# Side-chain substitutions in a minibinder against ribosomal protein bL27

The starting design is a 92-residue minibinder that lays a four-stranded sheet against its target, large ribosomal subunit protein bL27.

Target sequence: MGRSRGGSGAKNGRDSNPKHLGVKKFGGETVKAGSIIVRQRGTKIHPGNNVMRAKDDSLFATVDGQVVFAEHKNRMTASVSPVKA

Starting design: SEFDIDIAILNDGTVVVAVQSDDPRMAEELREAVRRALEGVPASEVTPERVARIATRFFRARGLRVASVDVEIHEEPPPGGSSRFSLRFELQ

Here is the predicted structure of the unmutated complex.
Amino acid sequence: MGRSRGGSGAKNGRDSNPKHLGVKKFGGETVKAGSIIVRQRGTKIHPGNNVMRAKDDSLFATVDGQVVFAEHKNRMTASVSPVKA
Amino acid sequence: SEFDIDIAILNDGTVVVAVQSDDPRMAEELREAVRRALEGVPASEVTPERVARIATRFFRARGLRVASVDVEIHEEPPPGGSSRFSLRFELQ
């Protein structure tokens, strides 16, 4: 980690490693409030119920529950279905 | 480095803290520090200024200095939340 930060951490256009973006919690997975569900650039997946968009466009859960992905009018939405605490 | 803190205050008064950074270990430490510091604080007293003080103290304790803080207040809360604000910290 430190090696590339000092000398090569500025690999221009390659700082976007695809493995750091994407869905971090899959449908049906249990999450806690504050958990990151999706890391993305822009809002490819939209926040649904009990999910909010972070400043960097990541999506995070606002309640404990199970992740639900749904498509509506060609738009993917991530929601959290609350479970009994 | 850059750290984003997102705060959501829900209708029942619950405060949700999310932190994002290129340093995921320190991001999780910061998230927990903010969460703990806000325990017992009434939701009406959870302000960007209070969160900024908590985060600045966290960074100072680790020998880091804050170069800037950018605050964004979201006028229309998203579904399920009653208010929301974000802070972006740029470290020196």

The binder's Ala8, Val16 and Ala18 cover a largely nonpolar patch formed by the target's Ala33, Met52, Phe60 and Thr62. Nearby, the binder's Asp4, Asp6, Asp70, Glu72, Ser86 and Arg88 gather around Lys55, in a target loop.

All structures and binding outcomes here are in silico predictions from a model of the interface, not measurements. Each round alters the parent sequence, meaning the best design so far, and substitutions are carried forward only when the variant scores above it.

## Round 1: Gln20Thr

Gln20Thr scores far above the starting design and is kept. On the binder's second strand, glutamine lies against the target's Ile36 and Asp56 and hydrogen-bonds to its Ser58. Threonine retains only the Ile36 contact in this model. The gain may therefore come from fit, since threonine is compact and its beta-branched shape suits a strand.

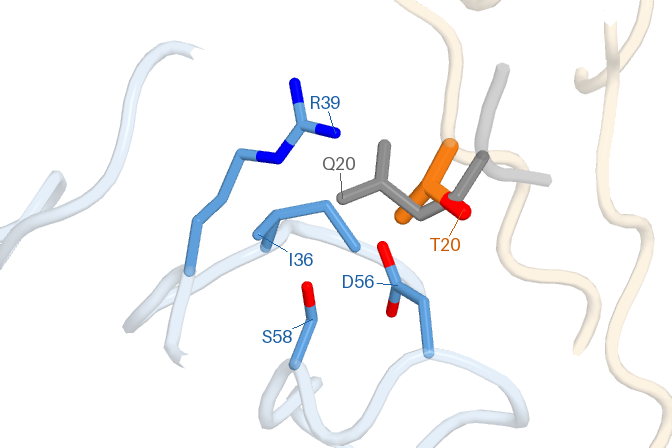
Gln20Thr, with the old side chain in gray, the new one in orange, and target Ile36, Arg39, Asp56 and Ser58 in blue. The close-ups each come from a single predicted structure, whose polar contacts are dashed; only those that persist from model to model count as bonds in the text.

## Round 2: Leu10Trp, Ser21Tyr, Asp22Lys and Arg84Asp

Together, these substitutions score far below the parent sequence. In the parent, Leu10 touches target Thr62, Ser21 and Asp22 engage target Arg39, and Arg84 hydrogen-bonds to the backbone of target Arg53. The variant cannot be placed reliably. Lysine near Arg39 could be repulsive, but that effect cannot be separated from the other changes.

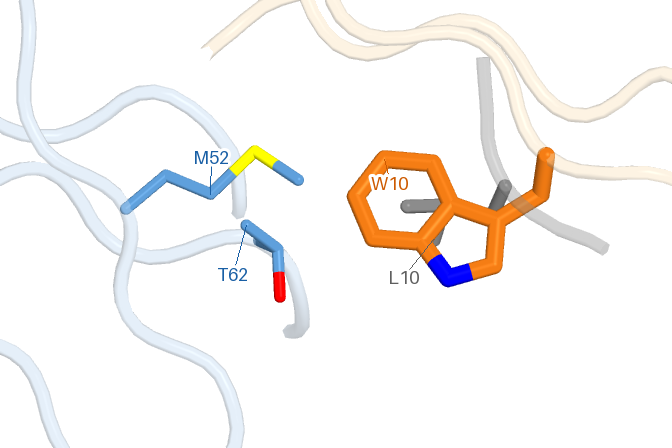
Leu10Trp with target Met52 and Thr62.

## Round 3: Asp22Tyr, Pro78Tyr, Gly81Leu and Arg88Gln

This variant scores below the parent sequence. Tyr22 trades a salt bridge with target Arg39 for a backbone hydrogen bond with target His20. Tyr78 and Leu81 both rest on target Met52, and Gln88 stays against target Lys55. However, the binder shifts, separating its Ala8 from Met52 and its Asp70 and Ser86 from Lys55. These losses may outweigh the new contacts.

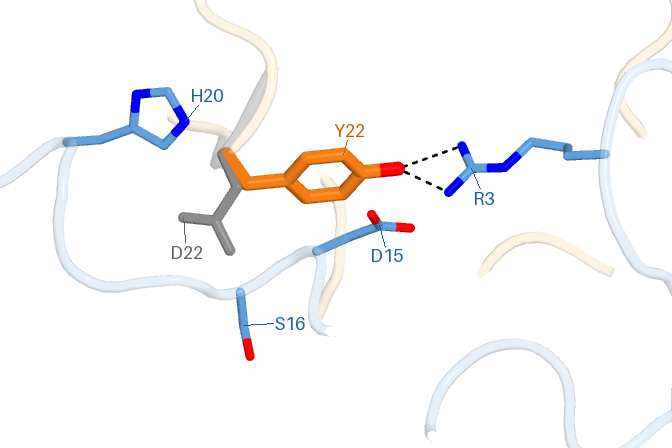
Asp22Tyr with target Arg3, Asp15, Ser16 and His20, the old binder overlaid on the new pose.

## Round 4: Gly81Val

Gly81Val scores above the parent sequence and is carried forward. Glycine in this binder loop has no steady partner, whereas valine grazes target Met52. Elsewhere, binder Pro24 comes to rest on target His20. A little more nonpolar surface or a less flexible loop could account for the gain.

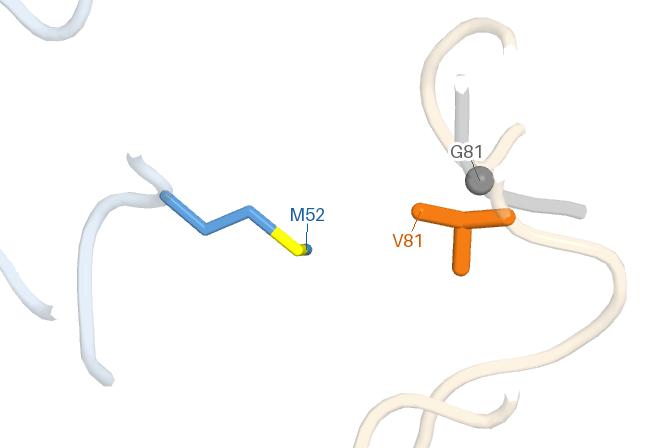
Gly81Val beside target Met52.

## Round 5: Ser86Val

With Ser86Val, the design scores below the parent sequence. Both side chains contact target Lys55 from the fourth strand, but their surroundings differ. Binder Asp6 loses its contact with target Ala54 and its hydrogen bond to the Lys55 backbone, while binder Arg88 now brings positive charge near that lysine. Small, polar serine seems to fit this cluster better.

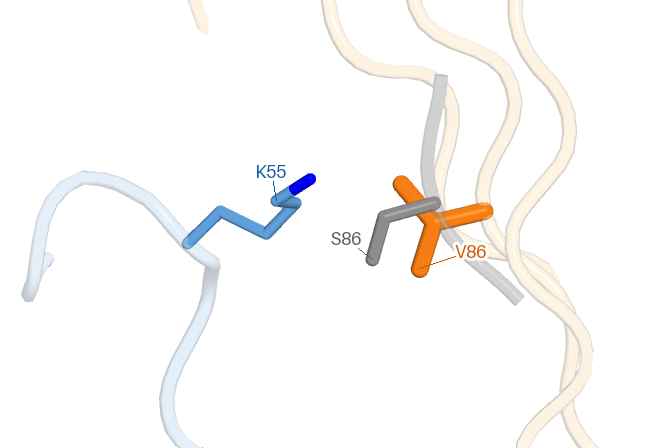
Ser86Val beside target Lys55.

## Round 6: Arg88Val

Arg88Val scores far below the parent sequence. The long arginine lies along target Lys55, which valine hardly reaches. Binder Asp4 also loses contact with Lys55, and binder Asp6 with target Ala54. The cost may reflect this wider loosening around the target loop more than a need for arginine itself.

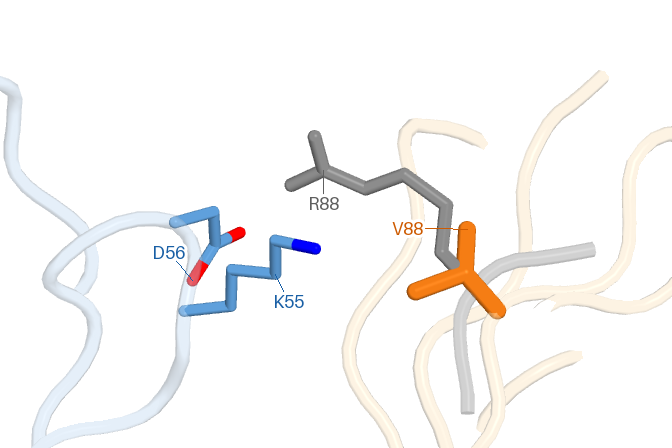
Arg88Val with target Lys55 and Asp56.

## Round 7: Glu72Arg

The charge reversal Glu72Arg scores far below the parent sequence. Glutamate on the third strand forms a salt bridge with target Lys55. In the variant, both Arg72 and Arg88 of the binder sit near that lysine, and binder Asp6 loses its hydrogen bond to the target backbone. Replacing attraction with repulsion is the likely cause.

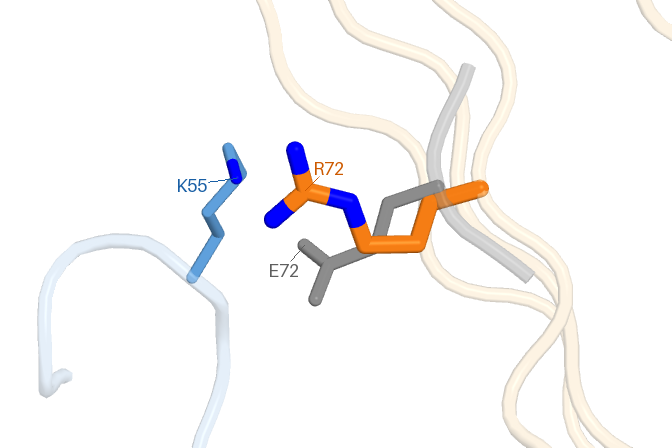
Glu72Arg beside target Lys55.

## Round 8: Leu10Ala, Glu72Ile, Arg84Met and Arg88Ala

This combination scores far below the parent sequence, and no dependable binding arrangement emerges. Leu10 only brushes the target in the parent, but Glu72 and Arg88 both engage target Lys55, while Arg84 lies on target Met52 and hydrogen-bonds to the adjacent backbone. Nonpolar side chains can supply neither the salt bridge at position 72 nor that hydrogen bond, although each substitution's share of the loss is unknown.

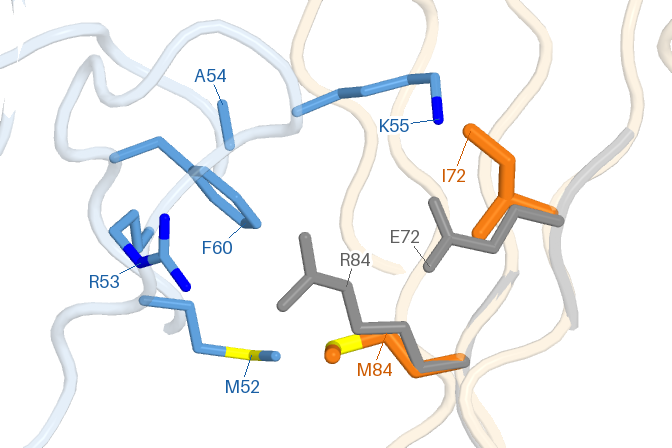
Arg84Met and Glu72Ile, overlaid on the earlier pose, with target Met52, Arg53, Lys55 and Phe60.

## Round 9: Val16Tyr, Ser21Trp, Arg31Ser and Arg84Val

The resulting design scores far below the parent sequence, and its position on the target is uncertain. Val16 normally nestles among the target's Ala33, Phe60 and Thr62, where tyrosine may be too large. The other changes add bulk near target Arg39, shorten a helix residue that skims target Ala33 and Gly34, and remove the hydrogen-bonding side chain of Arg84. Any of them could contribute.

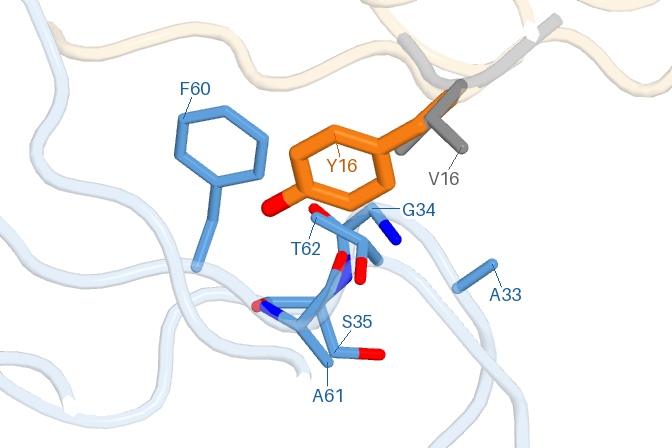
Val16Tyr, overlaid on the earlier pose, with target Ala33, Gly34, Phe60 and Thr62.

## Round 10: Asp6Met, Val16Ala, Thr20Lys and Arg88Trp

These substitutions score far below the parent sequence and yield no trustworthy model of the complex. In the parent, Asp6 and Val16 both touch target Phe60, Arg88 meets target Lys55, and Thr20 contacts target Ile36 and now also hydrogen-bonds to target Asp56. Changing size and charge on three strands at once probably spoils the sheet's fit.

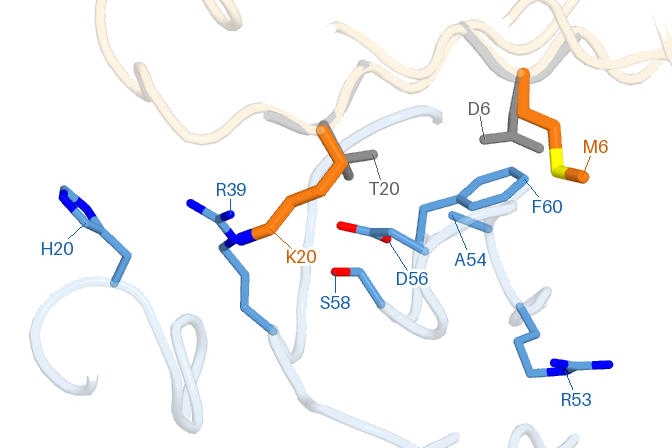
Thr20Lys and Asp6Met, overlaid on the earlier pose, with target Arg39, Ala54, Asp56 and Phe60.

## Round 11: Thr20Tyr

On its own, Thr20Tyr scores far below the parent sequence. Threonine fits against the target's Ile36 and Asp56, whereas the tyrosine variant has no reliable placement. Together with the preference for threonine over glutamine, this suggests a site with little room for a long side chain or a ring.

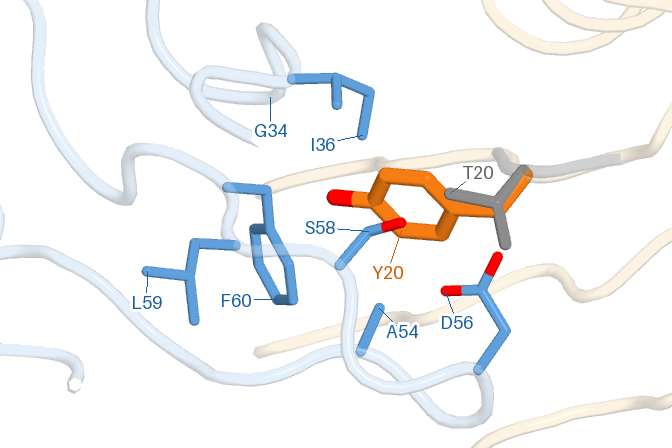
Thr20Tyr, overlaid on the earlier pose, with target Ile36, Ala54, Asp56 and Ser58.

## Round 12: Ala18Glu

Ala18Glu also scores far below the parent sequence. Alanine's methyl group sits on the second strand against the target's Gly34 and Phe60. The variant's contacts cannot be read with confidence, but glutamate would presumably crowd this spot and bury a charge without a partner.

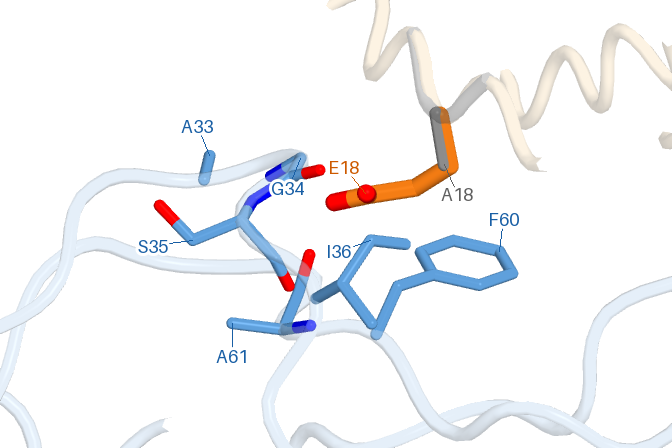
Ala18Glu, overlaid on the earlier pose, with target Gly34, Ile36 and Phe60.

## Round 13: Asp4Trp, Ser21Asp, Pro24Gln and Pro78Leu

This set scores far below the parent sequence. The original residues span the interface: Asp4 meets target Lys55, Ser21 makes a backbone hydrogen bond with target Arg39, and Pro24 and Pro78 touch target His20 and Met52, respectively. Added bulk or the loss of two rigid prolines might matter, but without a well-defined complex the cause remains open.

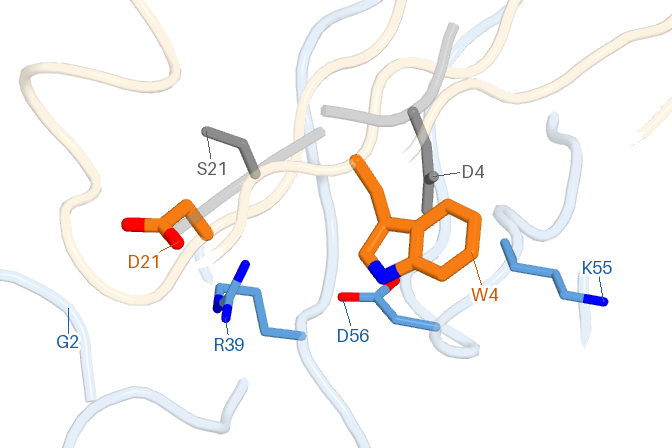
Asp4Trp and Ser21Asp with target Arg39, Lys55 and Asp56.

## Round 14: Asp22Glu

Asp22Glu scores about level with the parent sequence and is not adopted. In the current parent, this loop aspartate only skims the target's His20 and Arg39. The longer glutamate reaches Arg39 to form a salt bridge, but binder Pro24 loses its contact with His20. The two effects may cancel.

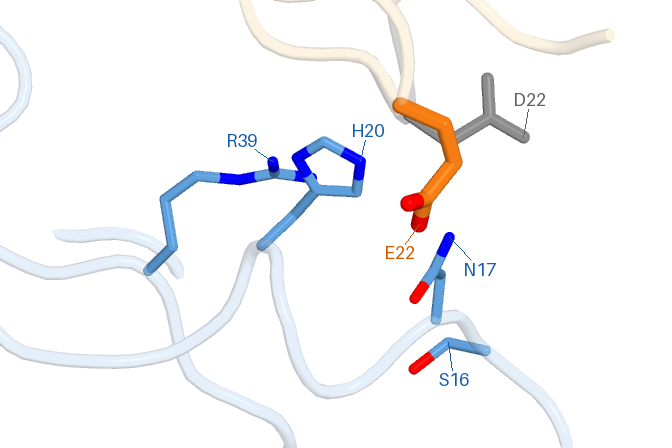
Asp22Glu with target Ser16, Asn17, His20 and Arg39.

## Round 15: Pro24Glu

Pro24Glu scores above the parent sequence and joins Gln20Thr and Gly81Val. Proline in the binder's first helix rests on target His20, whereas glutamate forms salt bridges with the target's Lys24 and Arg39. An acidic side chain appears well matched to this basic patch.

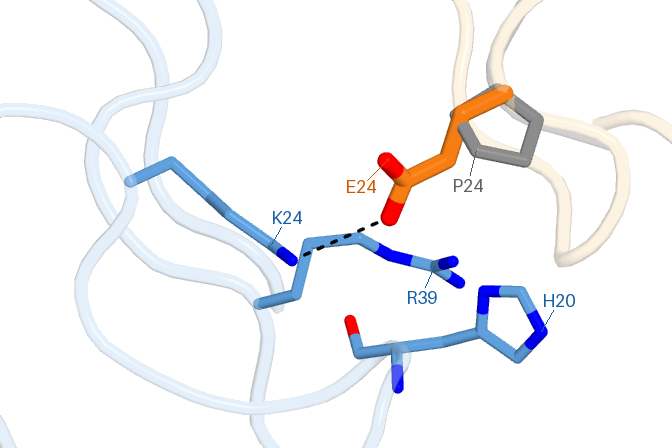
Binder Pro24Glu with target His20, Lys24 and Arg39.

## Round 16: Ala8Ile, Asp23Gln, Arg31Lys and Arg88Ser

The combined variant scores above the parent sequence, so all four substitutions are kept. On the first strand, Ala8 touches target Met52, while the larger Ile8 reaches target Phe60 as well. Gln23 has no steady target contact, Lys31 remains peripheral, and Ser88 scarcely reaches target Lys55. Elsewhere, binder Thr20 settles against target Ala54 and binder Val81 against Met52, although binder Asp6 loses its Ala54 contact and its hydrogen bond to the target backbone.

Better nonpolar packing by Ile8 is a plausible explanation, but no variant isolates it. The result does show that Arg88 is dispensable in this setting, despite the cost of valine there in round 6.

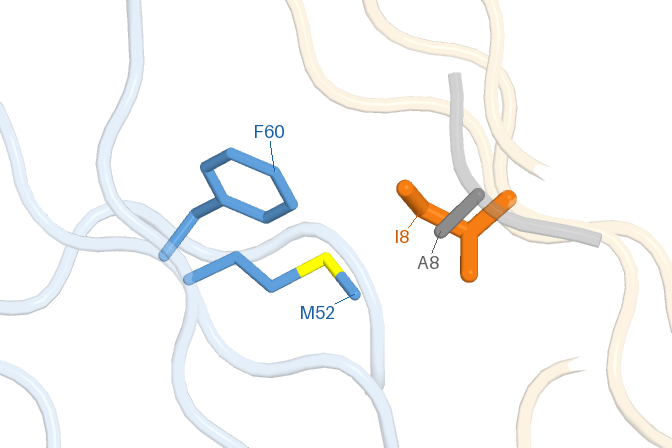
Ala8Ile with target Met52 and Phe60.

## Round 17: Thr20Asp

Thr20Asp scores far below the parent sequence. Threonine lies against target Ala54, whereas aspartate forms a salt bridge with target Arg39 but also presses against the negatively charged target Asp56. The binder shifts: its Glu72 gains a salt bridge with target Lys55, but its Asp4, Asp6 and Ala18 part from target Lys55, Phe60 and Gly34, respectively. The new salt bridges apparently cannot offset the repulsion and lost packing, so small size alone seems insufficient here.

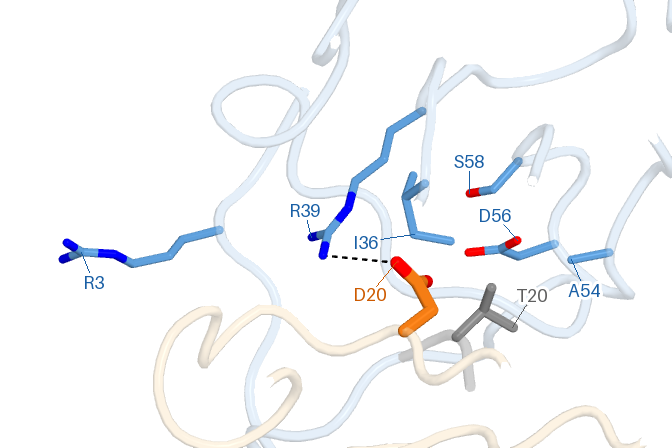
Thr20Asp with target Ile36, Arg39, Ala54 and Asp56.

## Round 18: Asp4Gln, Val16Ile, Ser21Glu and Asp22Trp

This variant scores far below the parent sequence and has no convincing position on the target. Tryptophan cannot preserve Asp22's salt bridge with target Arg39, which also shares a backbone hydrogen bond with Ser21 in the parent. Gln4 alters a neighbor of target Lys55, and Ile16 adds bulk where valine meets target Ala33 and Thr62. Their individual effects are unresolved.

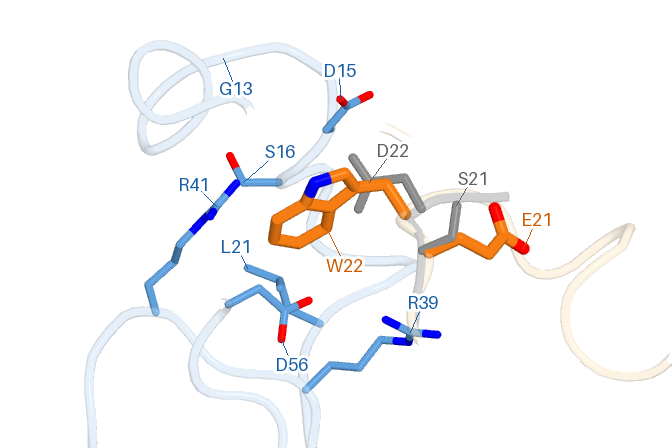
Asp22Trp and Ser21Glu with target Asp15, Arg39, Arg41 and Asp56.

## The final design

The best design comes from round 16. It carries Ala8Ile, Gln20Thr, Asp23Gln, Pro24Glu, Arg31Lys, Gly81Val and Arg88Ser, scores far above the starting design, and has a confidently predicted interface.

Final sequence: SEFDIDIIILNDGTVVVAVTSDQERMAEELKEAVRRALEGVPASEVTPERVARIATRFFRARGLRVASVDVEIHEEPPPGVSSRFSLSFELQ

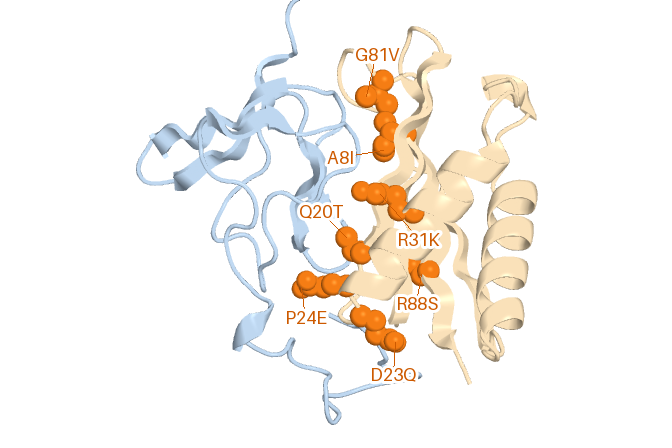
The final complex, with the target in pale blue, the binder in pale orange, and side chains that differ from the start as orange spheres.

## What bL27 wants from a binder

The predictions favor a closely fitted, mostly nonpolar sheet face. The binder's Ile8 spans target Met52 and Phe60, its Val16 meets target Ala33 and Thr62, and its small Ala18 fits against target Gly34 and Phe60. At binder position 20, compact, uncharged threonine ranks above glutamine, tyrosine and aspartate. The binder's Pro78, Val81 and Arg84 further enclose Met52, with Arg84 also hydrogen-bonding to the backbone of target Arg53.

Around this core, the predictions favor acidic residues at binder positions 22 and 24, facing target Arg39. Near target Lys55, they prefer glutamate to arginine at binder position 72 and serine to valine at 86, while position 88 accepts arginine or, in the final combination, serine.

The changes expected to weaken binding are bulk or charge at binder positions 18 and 20, positive charge at 72, and valine at 86 or 88. A new salt bridge appears useful only when the core packing survives it.